The target was a bacterial cytidine deaminase, an enzyme that converts cytidine to uridine. The site lay on a helix near its N terminus and on the neighbouring loops and strands, and the binder was a nanobody (VHH). All structures and binding effects described here were predicted by computer, and none was measured.

Target sequence: MSLDELKAAAVAMLDRAYCPYSHFPVGAAVECTDGTVFTGCNIENAVYPVGTCAERTAMGKAISEGHRDFVRIVIAGRSEDYCYPCGMCRQFMKEFAPEMQVICLNGKGEAKELTLRELLPYGFDSTFLPGEQ

Starting nanobody: QVQLVESGGGLVQPGRSLRLSCAASGYISDLYLMAWYRQAPGKQRELVASIWDSGSAVYADSVKGRFTISRDNGKNTVYLQMNSLKPEDTAVYYCNVVGRGYWGQGTQVTVSS

The two are predicted to dock like this:
Amino acid sequence: MSLDELKAAAVAMLDRAYCPYSHFPVGAAVECTDGTVFTGCNIENAVYPVGTCAERTAMGKAISEGHRDFVRIVIAGRSEDYCYPCGMCRQFMKEFAPEMQVICLNGKGEAKELTLRELLPYGFDSTFLPGEQ
Amino acid sequence: QVQLVESGGGLVQPGRSLRLSCAASGYISDLYLMAWYRQAPGKQRELVASIWDSGSAVYADSVKGRFTISRDNGKNTVYLQMNSLKPEDTAVYYCNVVGRGYWGQGTQVTVSS
């Protein structure tokens, strides 16, 4: 899938977001190493910690279908600022793809291309837990 | 806010061509990704083609090589050139601003002998 196709998939998910509390829709499209793509939108809850972000929705679908190796993710929002992933989503992504390319769109469709390593420097991982990785 | 008006639909014989137009008007700062969708009776609405403001286009497999999407950013108009039409292309065609929820009312395309 081309980058423009992946971006379009993420943007399309903005209309499916369930965000009645924040009114802040987010769409995501994640590409696996075999080229398979999964999409997601944010799903809010009145108890905010219960909600699921667009990135975790997309990756959760992928993992549930047996895909755990990811190359890049596009994250789309409607605001003028680039739609960066929150810290929880950065930590979630690090578990599976610490070198993942993260492509953040703003509400004008402009892209900022980052690596997860740039987004979560010195992040916590299994190397800090007792025993081997 | 944004109004989309489709035109160019009609009844044509198989193998013929049609050109659809979608004119956008109103407050239009977010038209960077435009699309044509279609919906046949009793079927789900499906993407036909989309186009970025750069001119980069994406097509459904069922129309690759037969349909061409284009846009004139100066006129805020998006076109769909439909060549080699088949009966299965019969549908209402809708213009859409992707991810923004703006839809036209649709234009009917009927391909039949």
């Amino acid at each position: 899938m081309s980058l423009d196709e992946l971006k379009a998939a993420a943007v399309a998910m903005l209309d499916r977001a369930y965000c009645p509390y924040s009114h802040f829709p987010v769409g995501a499209a994640v590409e696996c190493t075999d080229g398979t793509v999964f999409t997601g939108c944010n799903i809010e809850n009145a108890v905010y910690p219960v909600g699921t972000c667009a990135e975790r929705t997309a990756m959760g679908k992928a993992i549930s279908e047996g895909h755990r190796d990811f190359v890049r993710i596009v994250i789309a929002g409607r605001s003028e600022d680039y739609c960066y992933p929150c810290g929880m989503c950065r930590q979630f992504m690090k578990e599976f793809a610490p070198e993942m390319q993260v492509i953040c769109l703003n509400g004008k469709g402009e892209a900022k291309e980052l690596t997860l390593r740039e987004l979560l420097p010195y992040g916590f991982d299994s190397t800090f837990l007792p025993g081997e990785q | 806010q944004v109004q989309l008006v489709e035109s160019g639909g009609g009844l044509v014989q198989p193998g013929r061509s049609l050109r659809l137009s979608c004119a956008a008007s109103g407050y239009i700062s977010d038209l960077y990704l435009m699309a044509w969708y279609r919906q046949a009776p009793g079927k789900q609405r499906e993407l036909v083609a989309s186009i970025w403001d750069s001119g980069s286009a994406v097509y459904a497999d069922s129309v690759k090589g037969r349909f061409t999407i284009s846009r004139d950013n100066g006129k805020n108009t998006v076109y769909l050139q439909m060549n080699s039409l088949k009966p299965e292309d019969t549908a209402v065609y809708y213009c859409n601003v992707v991810g923004r929820g703006y839809w036209g009312q649709g234009t009917q395309v009927t391909v039949s002998s």

Numbering runs sequentially along each chain, without an antibody scheme. Residues belong to the nanobody unless marked as the target's. The starting design served as the first lead.

The first mutant carried L33I in CDR1, where leucine packed against target A8 and V11 on the helix. It ranked far worse, and no reliable binding mode emerged. Isoleucine branches closer to the backbone, which may have spoiled the fit against these small hydrophobic residues.

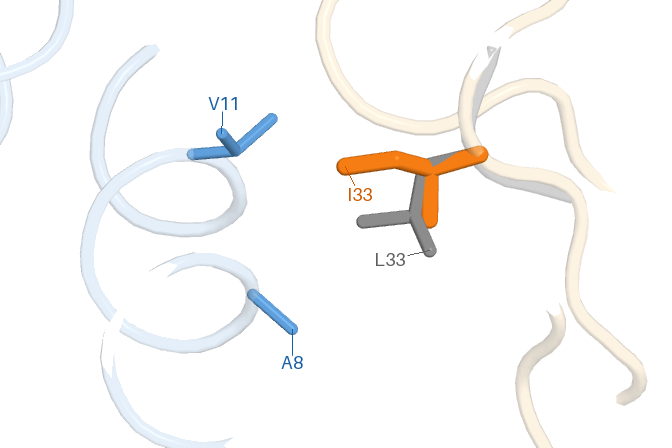
L33I overlaid on the lead's pose near target A8 and V11, with the old side chain gray, the new one orange and target residues blue. The close-ups each come from a single predicted structure, whose polar contacts are dashed; a bond that most other predictions lack is treated as absent in the text.

Y32S replaced a CDR1 tyrosine that lay against target V11, G107, K108 and G109. This substitution was expected to hurt, and the model could not place the mutant with confidence. Serine probably offered too little surface to cover the target loop.

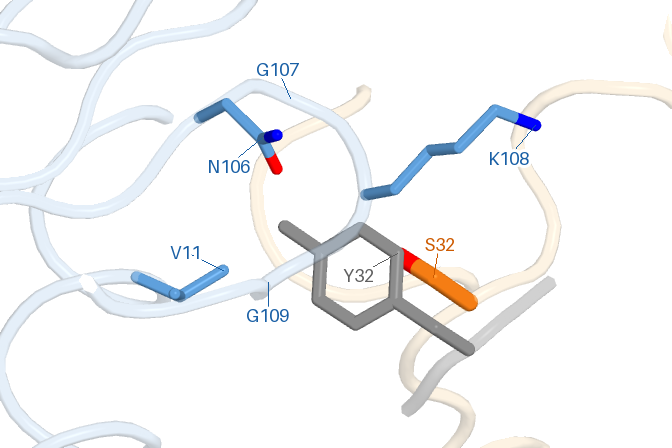
Y32S beside target V11 and N106 to G109.

R100N altered CDR3, where arginine packed against target R78, despite their like charges, and hydrogen-bonded to the backbone of target G107. The mutant came out far behind in the prediction, without a dependable pose. Any relief of repulsion was apparently insufficient, perhaps because asparagine was too short for this position.

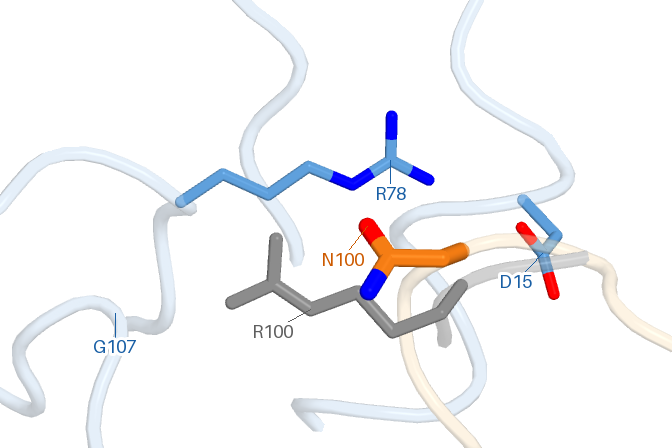
R100N overlaid on the lead's pose near target D15, R78 and G107.

G99Y put a ring on a CDR3 glycine whose backbone hydrogen-bonded to target R78. It ranked worse, and its placement was uncertain. The added bulk or the loss of glycine's flexibility may have disturbed the loop.

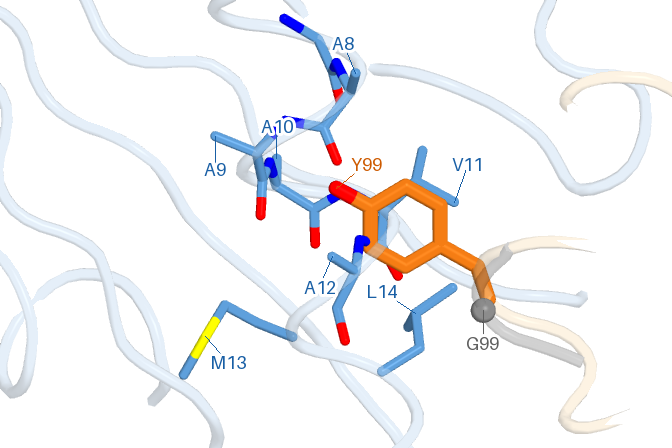
G99Y overlaid on the lead's pose beside target K7 to L14.

I28T, V98A and R100Q were tested together. I28 in CDR1 had no stable contact, V98 in CDR3 packed against target V11 and A12, and R100 met target R78 and G107. The mutant came out ahead and became the current lead. T28 still made no lasting contact, A98 only grazed target V11 and D15, and the backbone of Q100 hydrogen-bonded to target D15. W52 gained target G109, while Y32 lost target V11 and G109. Glutamine may have eased repulsion while keeping more length than asparagine, but no substitution could be credited individually.

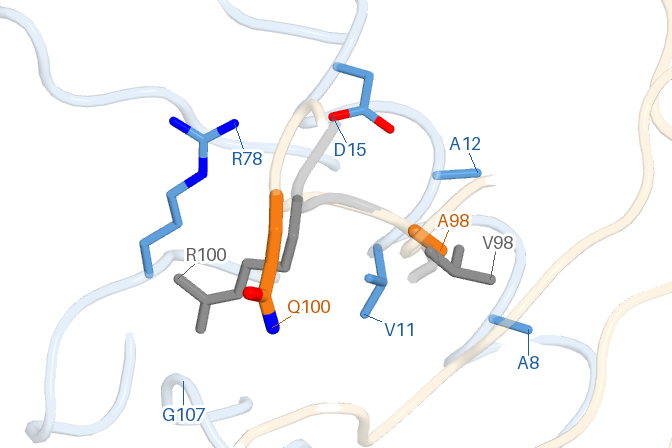
R100Q and V98A near target A8, V11, A12, D15, R78 and G107.

W52P changed a CDR2 tryptophan that covered target D4, K7, A8 and G109. The mutant ranked far worse and had no convincing pose. Proline removed a broad aromatic face and constrained the backbone, either of which could have been costly.

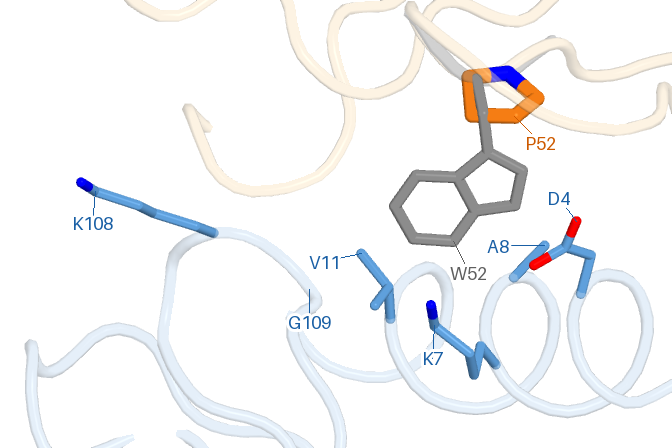
W52P overlaid on the lead's pose near target D4, K7, A8 and G109.

W52F changed the same tryptophan, with the same four partners. This substitution was expected to help and was carried forward. F52 packed against target D4 and A8, and Y32 regained target G109. A smaller aromatic ring may have preserved helix packing while letting CDR1 settle against the target.

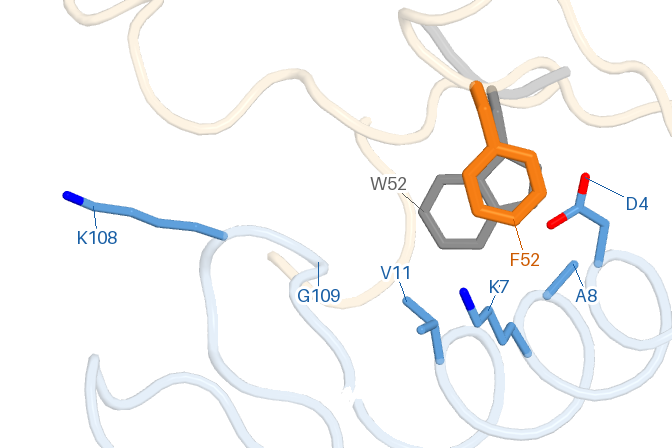
W52F near target D4, K7, A8 and G109.

The next mutant combined S50G in CDR2 with G101K in CDR3. S50 only brushed target A8, and the backbone of G101 had hydrogen-bonded to target D15 in the starting design. It ranked far better and became the current lead. G50 had no persistent contact and K101 only skimmed target R78, but the framework gained contacts: Y37 packed against target A12, Q44 against target R16, and R45 formed a salt bridge with target D15. L33 and F52 lost target A8, and G99 lost a backbone hydrogen bond it had been making to target D15. The pair seemed to act indirectly, shifting the nanobody so that its framework met the helix, although their separate roles were unresolved.

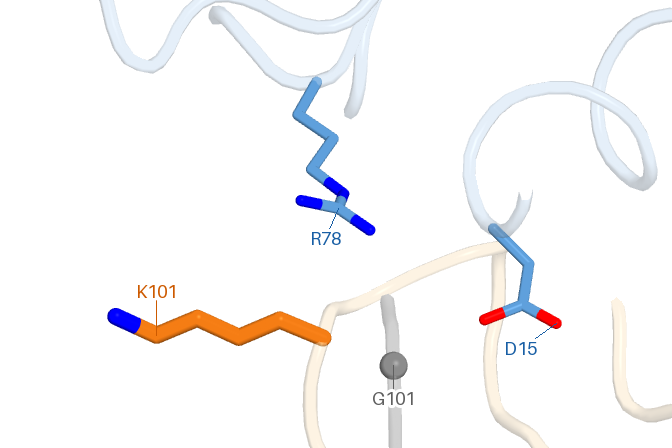
G101K near target D15 and R78.

V58S replaced a CDR2 valine that rested on target D4 and E5. It fell far behind in the prediction, with no well-defined complex. Even acidic side chains have nonpolar stems, which valine probably covered better than the small, polar serine.

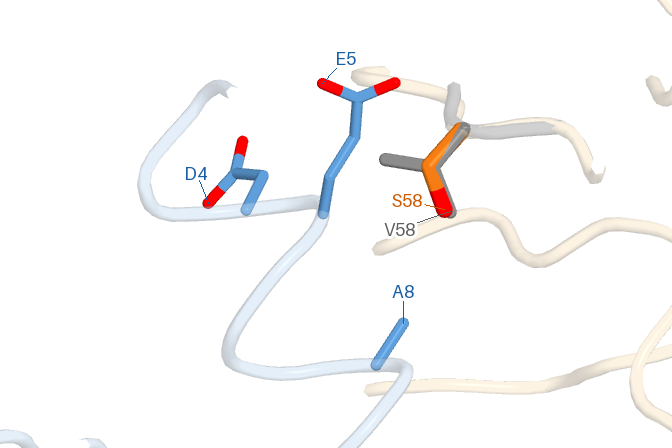
V58S overlaid on the lead's pose near target D4, E5 and A8.

L33I, G99Y and K101W were then combined. L33 packed against target V11, the G99 backbone bonded to target R78, and K101 lightly touched that arginine. The mutant ranked far worse and could not be positioned reliably. L33I and G99Y had each been unfavorable alone in the starting design, so the effect of K101W remained unknown.

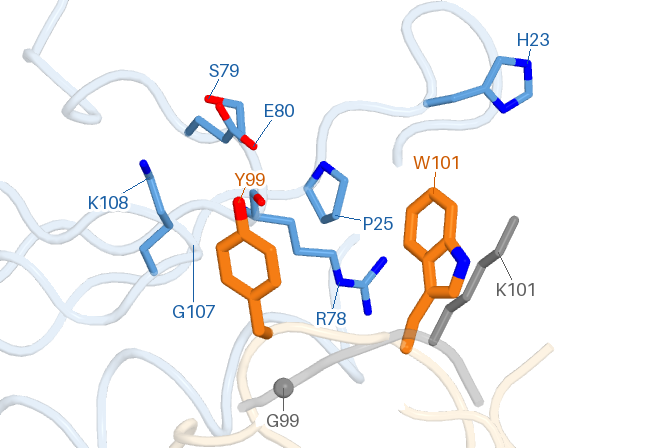
G99Y and K101W overlaid on the lead's pose near target H23, P25, R78 to E80, G107 and K108.

Y32W, S56T and G99I affected all three CDRs. Y32 lay on target K108 and G109, S56 hydrogen-bonded to target D4, and the G99 backbone bonded to target R78. Together they were expected to hurt considerably. W32 kept the packing and added a hydrogen bond to the backbone of target G107, while I99 kept its backbone bond and packed against target V11, L14, R78 and G107. T56, however, only packed against target D4, and F52 lost target K7. Those losses may have mattered, but the contacts did not fully explain so large a drop.

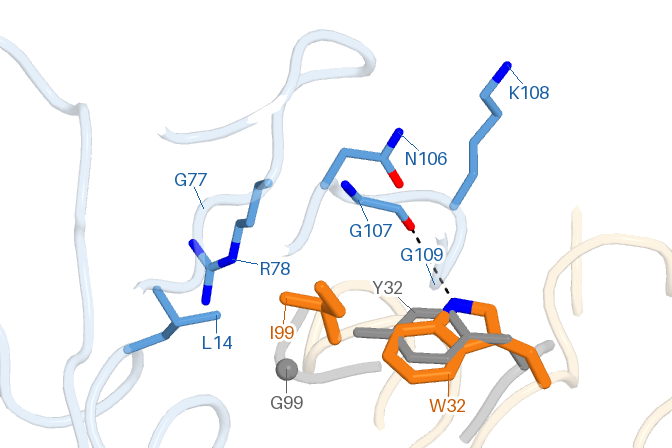
Y32W and G99I near target L14, R78 and N106 to G109.

Another mutant carried D30N, Y59F and A98L. D30 in CDR1 grazed target K108, Y59 in CDR2 had no stable partner, and A98 grazed target V11. It came out far behind, with its binding mode unresolved. Leucine may have crowded the helix, or neutralizing D30 may have removed an attraction to target K108.

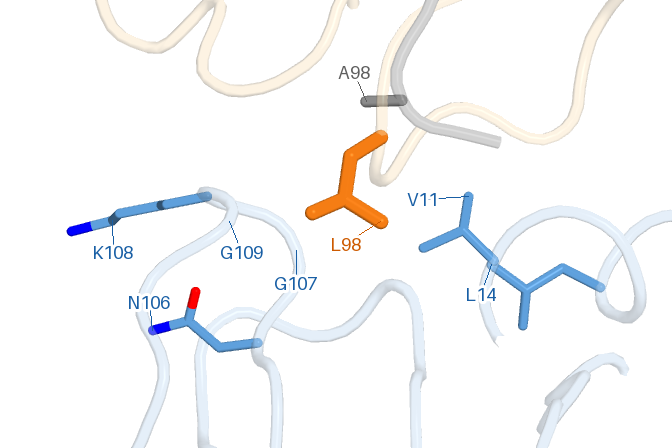
A98L near target V11, L14 and N106 to G109.

Y32M, F52P and S56P replaced residues that respectively packed on target K108 and G109, packed on target D4 and K7, and hydrogen-bonded to target D4. The combination ranked far worse and yielded no trustworthy pose. It removed two aromatic rings and a hydrogen-bonding hydroxyl, and proline at position 52 had already been unfavorable alone.

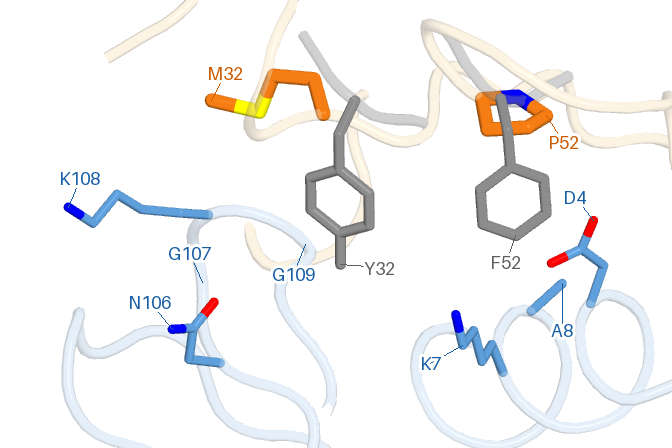
Y32M and F52P overlaid on the lead's pose near target D4, K7, A8 and N106 to G109.

Y32Q was paired with G99W, changing the ring on target K108 and G109 and the glycine bonded to target R78. The pair was expected to hurt greatly, and the modelled complex was uncertain. This agreed with the single substitutions that had removed the ring at position 32 or added one at position 99.

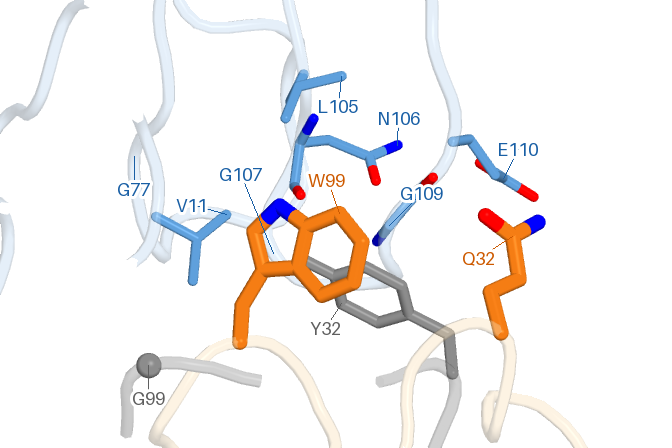
G99W and Y32Q near target V11, G77, L105 to G107, G109 and E110.

Y32G, F52L and A98R were made together. Y32 covered target K108 and G109, F52 covered target D4 and K7, and A98 lightly touched target V11. The mutant came out far behind in the prediction and lacked a credible pose. Losing both rings or placing a long, charged residue beside target V11 could each have contributed.

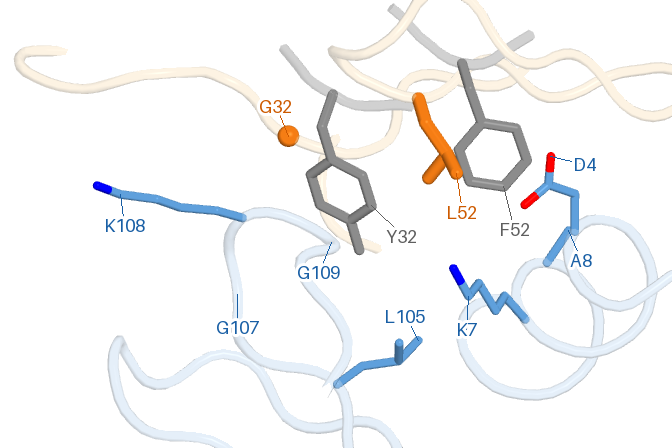
F52L and Y32G near target D4, K7, A8 and G107 to G109.

Y59W and Q100K changed a tyrosine with no lasting contact and a glutamine that by then only brushed target R78 and G107. This mutant ranked far worse. W59 found no stable partner, and K100 kept the same slight contacts. L33 regained target A8 and W103 hydrogen-bonded to target D15, while F52 lost target K7. A positive charge restored near target R78 may have been unfavorable, although the contacts gave no clear explanation.

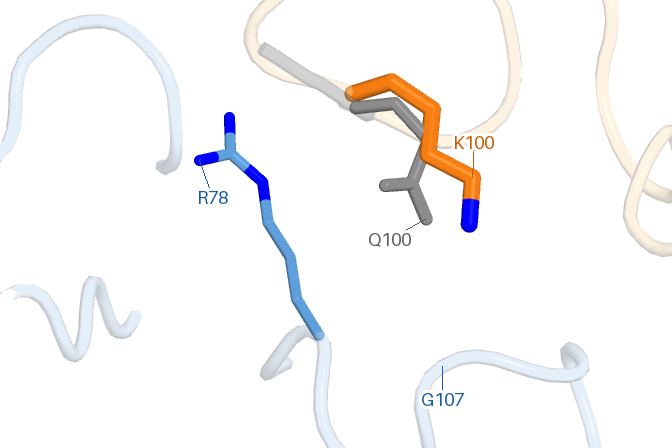
Q100K near target R78 and G107.

The best design overall carried I28T, S50G, W52F, V98A, R100Q and G101K. It ranked far better than the starting nanobody, and its interface was predicted with confidence.

Final nanobody: QVQLVESGGGLVQPGRSLRLSCAASGYTSDLYLMAWYRQAPGKQRELVAGIFDSGSAVYADSVKGRFTISRDNGKNTVYLQMNSLKPEDTAVYYCNVAGQKYWGQGTQVTVSS

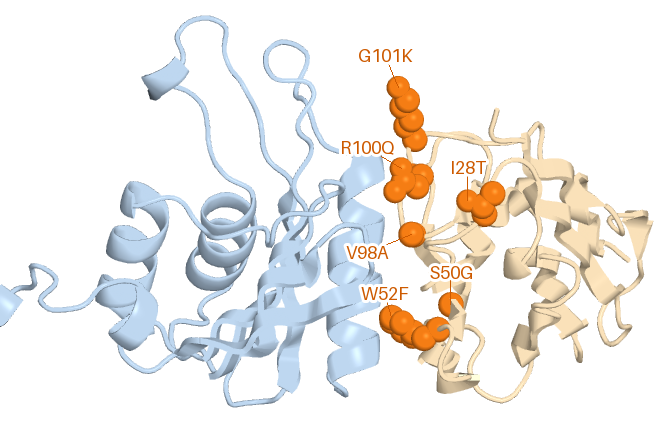
The final complex, with the target pale blue, the nanobody pale orange and side chains that differ from the start as orange spheres.

The predictions favored a binder that covered the length of the target helix with both CDRs and framework. At one end, target D4, E5 and K7 were met by an aromatic ring at position 52 (phenylalanine ahead of tryptophan), a hydrogen bond from S56, nonpolar packing from V58 and a salt bridge from K64. In the middle, target A8, V11 and A12 suited the hydrophobic surfaces of L33, Y37 and L47. At the other end, R45 paired with target D15 and made a backbone hydrogen bond to target R16, with W103 and Q44 packing alongside. Beside the helix, the predictions favored tyrosine at position 32 over target K108 and G109, and glycine at position 99 bonding to target R78. A98, Q100, G50 and K101 made little direct contact and were supported only in combinations.

The predictions argued against isoleucine at position 33, serine at 32 or 58, proline at 52, asparagine at 100 and, less firmly, large side chains at 98 or 99. Added contacts did not by themselves improve predicted binding.